# Nanobody substitutions against a DUF5018 domain-containing protein from Dysgonomonas

Target, the Dysgonomonas DUF5018 domain-containing protein (possibly one domain of it): MKKLIYTIFILAGCILLNNCSTPDDDIDADLALNQADKITRFRVYKNINEFYDATISHDDTTIVLSLPANMGLDKLQPEVIVSENAKVSPSSGAIQSFITPPVIYKVVAQDGTHIREYKVTVNNNLN

Starting nanobody, numbered sequentially along the chain: EVQLVESGGGLVRAGGSLRLSCAASLRSLLLVSAAIGWFRQDPGKEREFVAAIVLGIGLTSYPDSVKGRFTISKDNARNAVYLQMNNLKPEDTAVYYCAVDLLRRSGSTEYDYWGQGTQVTVSS

Structure prediction before any mutation:
């Protein structure tokens, strides 16, 4: 009972008690949620050793990927890397069609309030 | 820096199975952009690609010589990658190495870090 009550009151009670020494200022840093909502990699693999990285513009929220002419655009499985603790939809590795641009990728930051939508265009014009 | 440790090698009869493990020392196998590969080598010969997995999306690749017999998988709970080798043949005898590619670039086939290797011997 004392340890459980003490643990609960350390998290909430340090505000109420004022003179308790908090053992870890990193608790406040851990509660500061990341606002970053960026895609940092958009990649399509032809095979494990051959892949193509997109050009990403964060300011106008566009992504452009060029693939070789012999790759179809109907069922691609992009690897999508986002800001730490952010989430992306569609998820990384989800099968998507890029025949009709743009395809929207939505990133939600860890804080749940910062959101960025990327317009993705994939073509197969790379020589 | 990444340290890789292979285990699970040994002696087995033809037609048997072995499961190799590649464990990373701390901080590395959960990298979403990394790929893990298995390679094998006889003394005096070039290394042969055996299997690979892109950790973030689960994409796997195998050469025809092992396709259908070997399966690469990951276990995030154990921070490990496995190579399940079934229906082993004497020609599968080799030292098996795992390797990691942390900084993957288009057109690159090179892996950044390599394990020490584990011996697999398949007797007829």
């Amino acid at each position: 009972m004392k340890k459980l009550i003490y643990t609960i009151f350390i998290l909430a009670g340090c505000i109420l008690l004022n003179n308790c020494s908090t053992p870890d200022d990193d608790i406040d840093a851990d509660l500061a949620l990341n606002q970053a909502d960026k895609i940092t990699r958009f990649r399509v693999y032809k095979n494990i050793n051959e892949f193509y990285d997109a050009t990403i513009s964060h300011d106008d929220t566009t992504i452009v990927l060029s693939l070789p002419a012999n790759m179809g655009l109907d069922k691609l499985q992009p690897e999508v890397i986002v800001s730490e603790n952010a989430k992306v939809s569609p998820s990384s590795g989800a099968i998507q069609s890029f025949i009709t641009p743009p395809v929207i990728y939505k990133v939600v930051a860890q804080d749940g309030t910062h959101i960025r939508e990327y317009k993705v265009t994939v073509n197969n014009n790379l020589n | 820096e990444v340290q890789l440790v292979e285990s699970g090698g040994g002696l087995v009869r033809a037609g048997g199975s072995l499961r190799l493990s590649c464990a990373a020392s701390l901080r590395s196998l959960l990298l979403v952009s990394a790929a893990i590969g298995w390679f094998r080598q006889d003394p005096g010969k070039e290394r042969e690609f055996v299997a690979a997995i892109v950790l973030g999306i689960g994409l796997t690749s195998y050469p025809d010589s092992v396709k259908g017999r070997f399966t690469i998988s990951k276990d995030n709970a154990r921070n490990a990658v496995y190579l399940q080798m079934n229906n082993l043949k004497p020609e599968d005898t080799a030292v098996y190495y795992c390797a990691v590619d942390l900084l993957r670039r288009s057109g690159s086939t090179e892996y950044d870090y390599w394990g020490q290797g584990t011996q697999v011997t398949v007797s007829s």

All structures here were predicted, and every verdict on binding came from scoring their interfaces, not from measurement.

## Candidate 1: Tyr33, Phe52 and Gly108

The nanobody received tyrosine in place of Ser33, phenylalanine in place of Ala52 and glycine in place of Ser108. Predicted affinity was far lower, so the starting sequence remained the working design.

Ser33 in CDR1 had grazed target Arg41 and Glu79, Ala52 in CDR2 had rested against target Ile48, and Ser108 in CDR3 had brushed target Asn49. No reliable complex emerged afterward. The two new rings may have been too bulky.

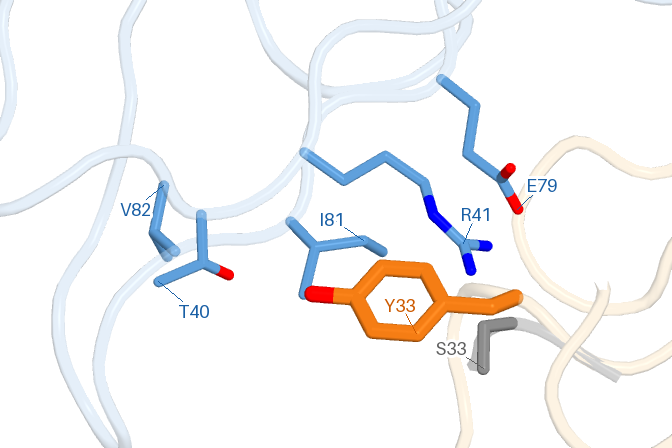
Tyrosine in place of Ser33, overlaid on the earlier pose near target Arg41 and Glu79, with the old side chain gray, the new one orange and the target blue. Dashes in these pictures mark polar contacts in a single prediction; only those that persist from model to model count as bonds in the text.

## Candidate 2: Ile104, Asn108 and Gln109

With isoleucine in place of Arg104, asparagine in place of Ser108 and glutamine in place of Thr109, all in CDR3, predicted affinity was essentially unchanged. The working design was kept.

Ile104 retained arginine's backbone hydrogen bond to target Arg43 and its packing against target Phe51. It removed a positive charge near Arg43 but lost a hydrogen bond to the target's Ile48 backbone, effects that may have offset each other. Asn108 drifted from the target, Gln109 only skimmed it, and the nanobody's Ala52 and Ser106 lost their packing.

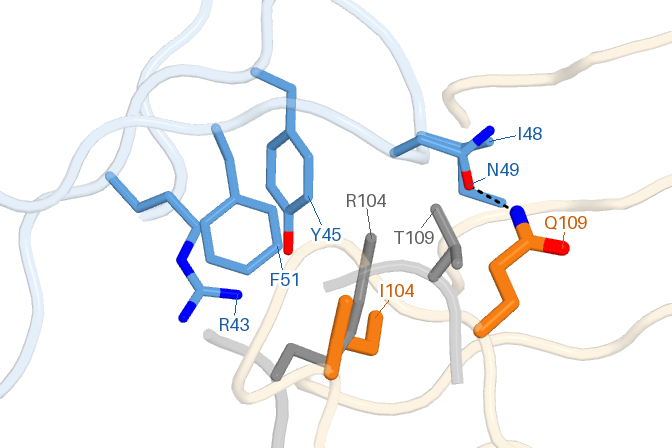
Isoleucine in place of Arg104 and glutamine in place of Thr109, with target Arg43, Ile48, Asn49 and Phe51.

## Candidate 3: Leu52, Ile59 and Asn105

Leucine in place of Ala52, isoleucine in place of Leu59 and asparagine in place of Arg105 gave a candidate far inferior by the score.

Ala52 and Leu59, both in CDR2, had leaned on target Ile48 and Tyr45 respectively, while Arg105 hardly reached target Phe51. The variant could not be placed confidently. Both CDR2 substitutions were hydrophobic, so shape may have been the difficulty.

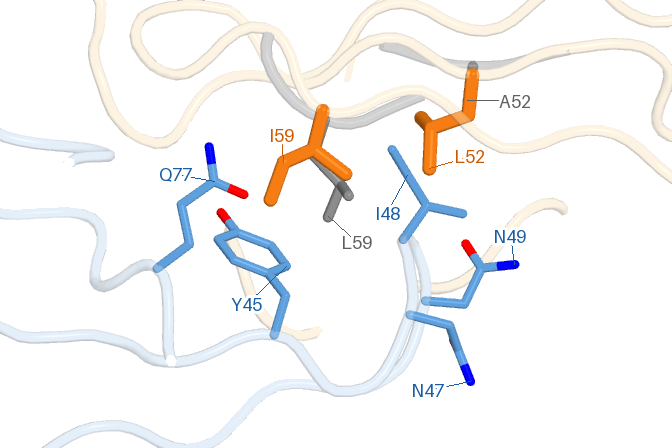
Isoleucine in place of Leu59 and leucine in place of Ala52, overlaid on the earlier pose beside target Tyr45 and Ile48.

## Candidate 4: Met32, Trp33 and Tyr104

This candidate carried methionine in place of Val32, tryptophan in place of Ser33 and tyrosine in place of Arg104. Its predicted affinity was much lower.

Val32 and Ser33 had sat lightly against the target strand bearing Glu79, and the binding orientation now became uncertain. Tryptophan may have crowded that strand, or tyrosine may have fitted poorly in arginine's site by target Phe51.

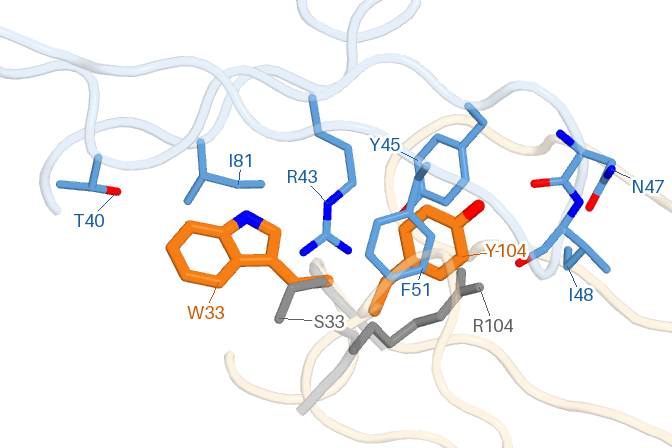
Tyrosine in place of Arg104 and tryptophan in place of Ser33, overlaid on the earlier pose with target Arg43, Phe51 and Ile81.

## Candidate 5: Glu59 and Tyr104

Pairing glutamate in place of Leu59 with tyrosine in place of Arg104 proved greatly inferior by the score.

No dependable pose was found. Glutamate put a charge where leucine had covered target Tyr45, plausibly a costly exchange, though the substitution at 104 could also have been responsible.

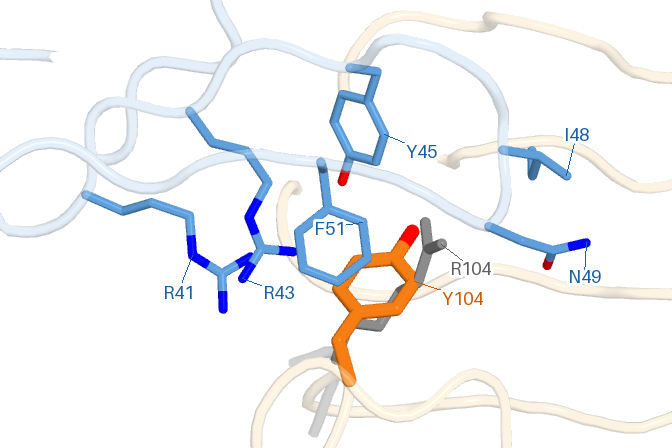
Tyrosine in place of Arg104, overlaid on the earlier pose among target Arg43, Ile48 and Phe51.

## Candidate 6: Ala54, Met59 and Trp104

Next came alanine in place of Val54, methionine in place of Leu59 and tryptophan in place of Arg104. Predicted affinity fell sharply.

Val54 in CDR2 had bridged target Tyr45 and Ile48, and Leu59 had also met Tyr45. The new complex was too uncertain to read, but alanine offered less hydrophobic surface to this patch, and tryptophan added rigid bulk nearby.

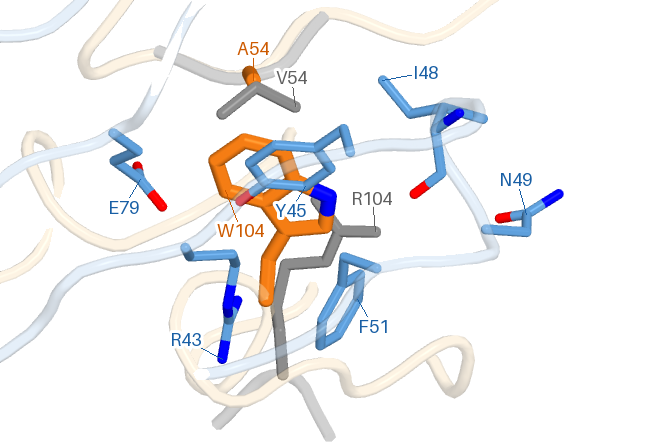
Tryptophan in place of Arg104 and alanine in place of Val54, overlaid on the earlier pose with target Tyr45, Ile48 and Phe51.

## Candidate 7: Pro61 and Met111

Proline in place of Ser61, together with methionine in place of Tyr111, left predicted affinity far lower.

Ser61 had lain against target Ile48, whereas Tyr111 in CDR3 had no lasting target contact. The variant found no convincing position. Proline may have distorted the end of CDR2, or Tyr111 may have supported its own loop.

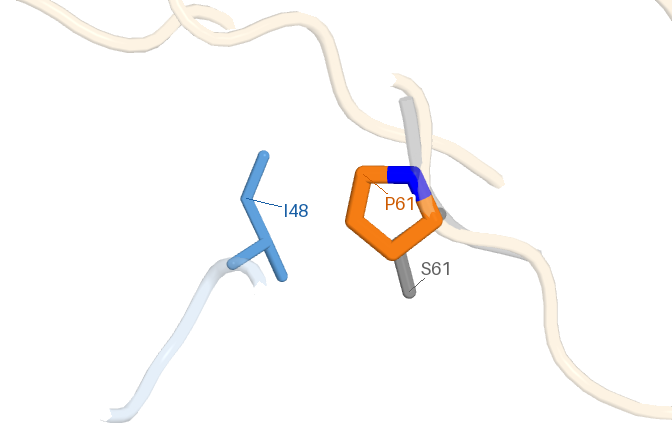
Proline in place of Ser61, overlaid on the earlier pose beside target Ile48.

## Candidate 8: Trp104, Gly105 and Val107

CDR3 took tryptophan in place of Arg104, glycine in place of Arg105 and valine in place of Gly107. By the score, the result was inferior by a wide margin.

Arg105 and Gly107 had only fleetingly met target Phe51 and Asn49. No credible complex resulted, perhaps because glycine permits backbone angles that valine resists, or because tryptophan did not fit.

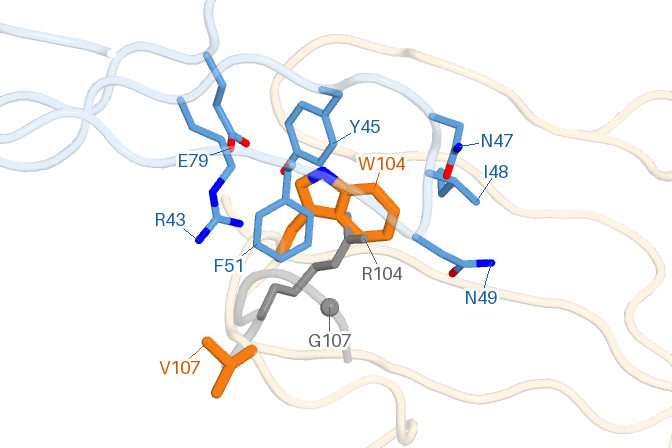
Tryptophan in place of Arg104 and valine in place of Gly107, overlaid on the earlier pose near target Ile48, Asn49 and Phe51.

## Candidate 9: Trp33, Tyr57 and Tyr104

With tryptophan in place of Ser33, tyrosine in place of Ile57 and tyrosine in place of Arg104, predicted affinity was much lower.

Ile57 in CDR2 had nestled among target Tyr45, Glu79 and Gly93. The three added rings may have overfilled the interface, but without a trustworthy pose none could be singled out.

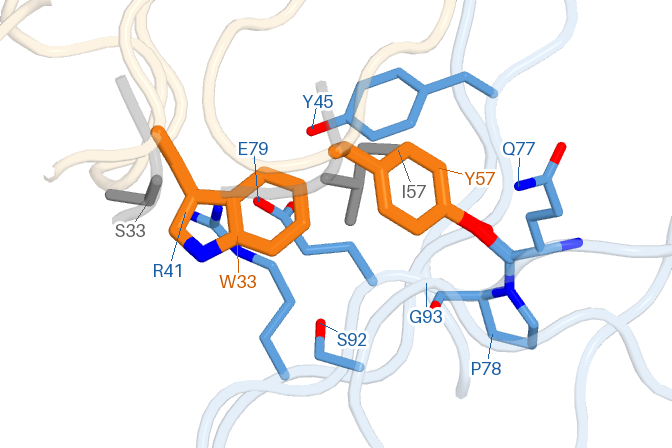
Tyrosine in place of Ile57 and tryptophan in place of Ser33, with target Arg41, Tyr45, Glu79 and Gly93.

## Candidate 10: Arg54, Leu104 and Val106

Arginine in place of Val54, leucine in place of Arg104 and valine in place of Ser106 made the nanobody far inferior by the score.

Its placement was unresolved. Arginine brought charge to the hydrophobic contact with target Tyr45 and Ile48, and valine lacked the hydroxyl with which Ser106 could bond to the target's Phe51 backbone. Since isoleucine had been tolerated at 104, losing arginine there seemed an insufficient explanation.

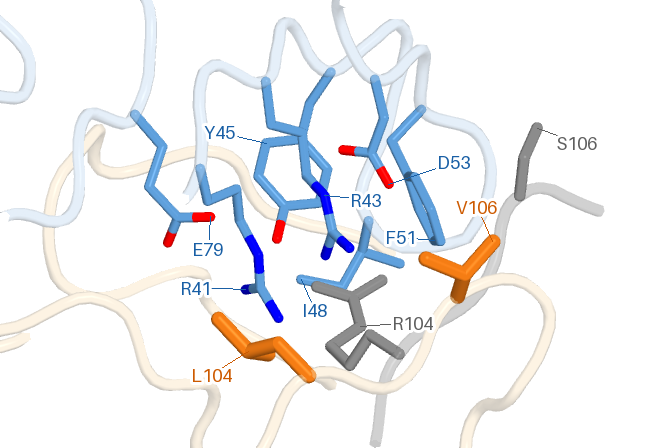
Leucine in place of Arg104 and valine in place of Ser106, with target Arg43, Ile48 and Phe51.

## Candidate 11: Leu56 and Val57

CDR2 received leucine in place of Gly56 and valine in place of Ile57. Predicted affinity was higher, and this candidate became the working design.

Glycine had scarcely reached target Glu79, but leucine packed against it, probably using the nonpolar stretch of the glutamate side chain. The smaller Val57 preserved the contacts with target Tyr45, Glu79 and Gly93. The nanobody's Leu59 also gained contact with target Ile48, while Ala52 lost it. The added packing was a plausible benefit, although neither substitution was tested alone.

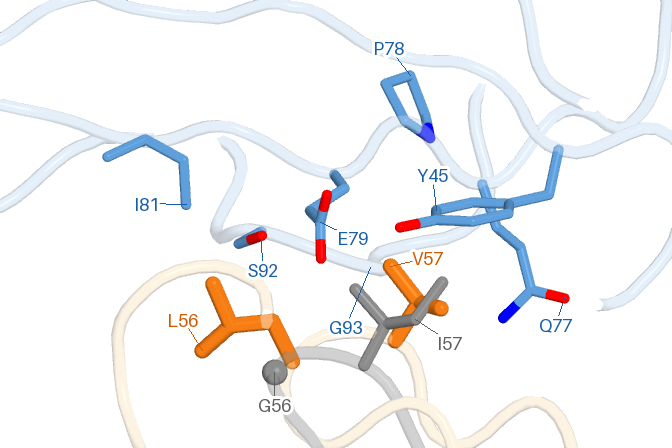
Valine in place of Ile57 and leucine in place of Gly56, with target Tyr45, Glu79 and Gly93.

## Candidate 12: Gly31 and Pro106

Glycine in place of Leu31 and proline in place of Ser106 scored about level with the working design, and neither was retained.

Position 31 in CDR1 made no consistent target contact in either form. Proline lay against target Phe51 as serine had, suggesting that this contact needed no hydroxyl. The nanobody's Arg104 moved close to the like-charged target Arg43.

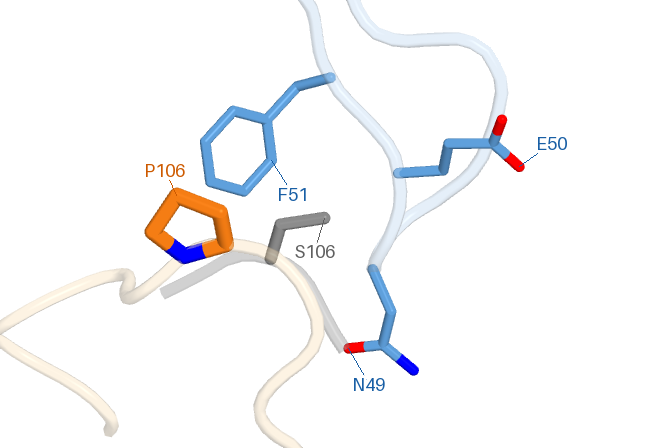
Proline in place of Ser106, beside target Asn49, Glu50 and Phe51.

## Candidate 13: Arg56, Tyr105 and Pro106

This candidate combined arginine in place of Leu56, tyrosine in place of Arg105 and proline in place of Ser106. Predicted affinity dropped steeply.

Leu56 had rested on target Glu79, so arginine might have offered a salt bridge, yet no reliable pose appeared. Proline had just been tolerated, which cast suspicion on the long arginine or on the new ring near target Phe51.

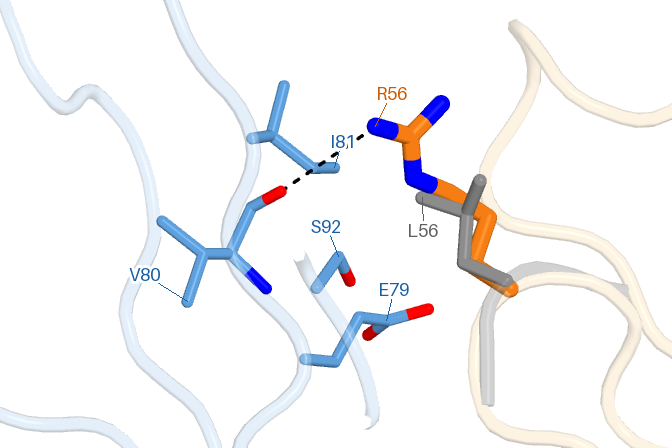
Arginine in place of Leu56, with target Glu79, Ile81 and Ser92.

## Candidate 14: Ala33 and Tyr104

The score rated alanine in place of Ser33 plus tyrosine in place of Arg104 far inferior.

In the working design, Ser33 now hydrogen-bonded to target Arg41 and Glu79, and Arg104 to the target's Ile48 backbone. The variant had no well-defined orientation. Alanine's side chain cannot form hydrogen bonds, so both polar anchors may have been disrupted.

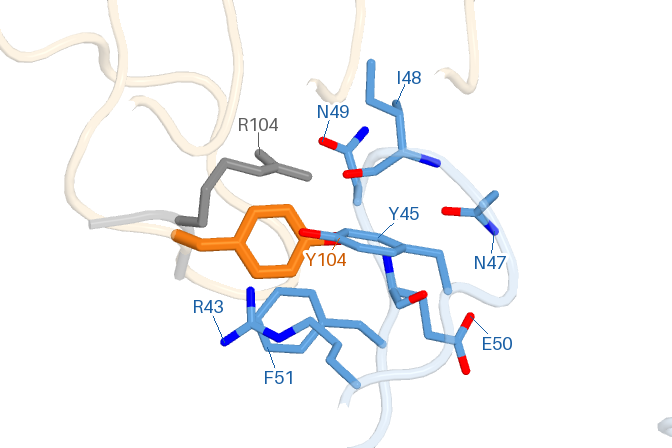
Tyrosine in place of Arg104, overlaid on the earlier pose with target Arg43, Ile48 and Phe51.

## Candidate 15: Thr33 and Ile59

Threonine in place of Ser33 and isoleucine in place of Leu59 gave much lower predicted affinity.

Ser33 had bonded to target Arg41 and Glu79, and Leu59 had fitted against target Tyr45, Asn47 and Ile48. Both substitutions preserved the chemistry but added a branch beside the backbone. The lack of a credible complex suggested that at least one site was sensitive to exact shape.

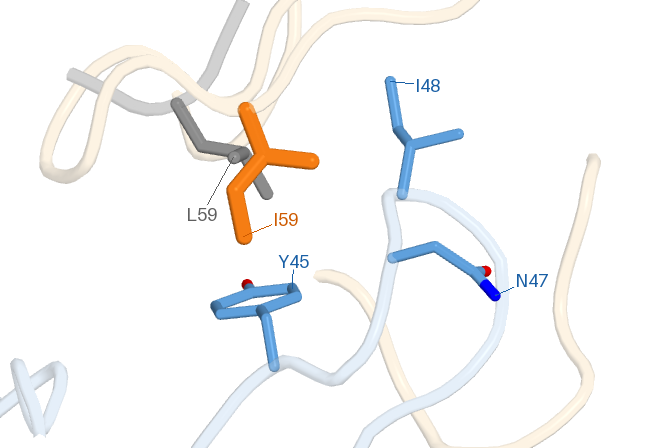
Isoleucine in place of Leu59, beside target Tyr45, Asn47 and Ile48.

## Candidate 16: Asn56, Pro106 and Gly109

The nanobody took asparagine in place of Leu56, proline in place of Ser106 and glycine in place of Thr109. It was far superior by the score and became the working design.

Asn56 kept leucine's packing against target Glu79, extended it to target Ile81 and hydrogen-bonded to target Ser92. A compact amide seemed well suited to this partly polar surface. Pro106 stayed against target Phe51, Gly109 brushed target Asn49 where threonine had made no steady contact, and the nanobody's Leu31 settled against target Glu84. Asparagine offered the most visible explanation, but proline and glycine may also have helped by reshaping CDR3.

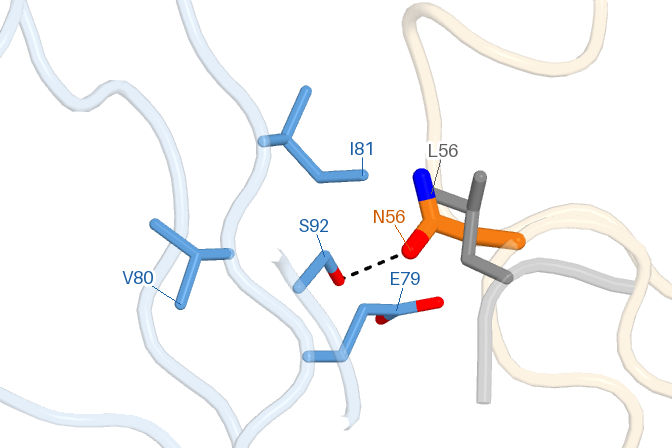
Asparagine in place of Leu56, with target Glu79, Ile81 and Ser92.

## The final design and the target's preferences

Candidate 16 was the best overall, with a confidently modelled interface and far higher predicted affinity than the start. It carried Val57 from candidate 11, along with Asn56, Pro106 and Gly109.

Final nanobody: EVQLVESGGGLVRAGGSLRLSCAASLRSLLLVSAAIGWFRQDPGKEREFVAAIVLNVGLTSYPDSVKGRFTISKDNARNAVYLQMNNLKPEDTAVYYCAVDLLRRPGSGEYDYWGQGTQVTVSS

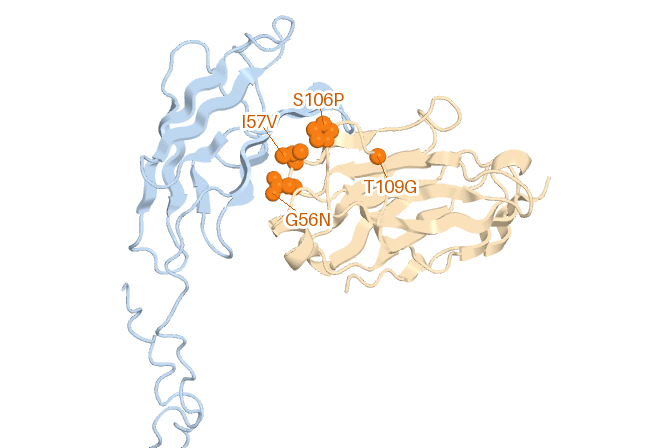
The whole final complex, with the target pale blue, the nanobody pale orange and side chains that differ from the start as orange spheres.

The predictions favored modest hydrophobic side chains in CDR2, with Val54, Val57 and Leu59 surrounding target Tyr45. Val54 and Leu59 also joined Ser61 against target Ile48. Around target Glu79 they favored small hydrogen-bonding residues: Ser33 bonded to it and to target Arg41, while Asn56 reached target Ser92. Leu31 added packing on target Glu84.

In CDR3, Arg104 and Pro106 covered target Phe51, and Gly107 made a backbone-to-backbone hydrogen bond with target Asn49. Arg104 also bonded to the target's Ile48 backbone, though its charge remained near target Arg43 and isoleucine was tolerated there.

The predictions disfavored every candidate that replaced Ser33 or Leu59, enlarged Ala52, put an aromatic ring at 104 or introduced charge at 54 or 56. Because substitutions always came in groups, these were patterns to avoid rather than individually proven faults.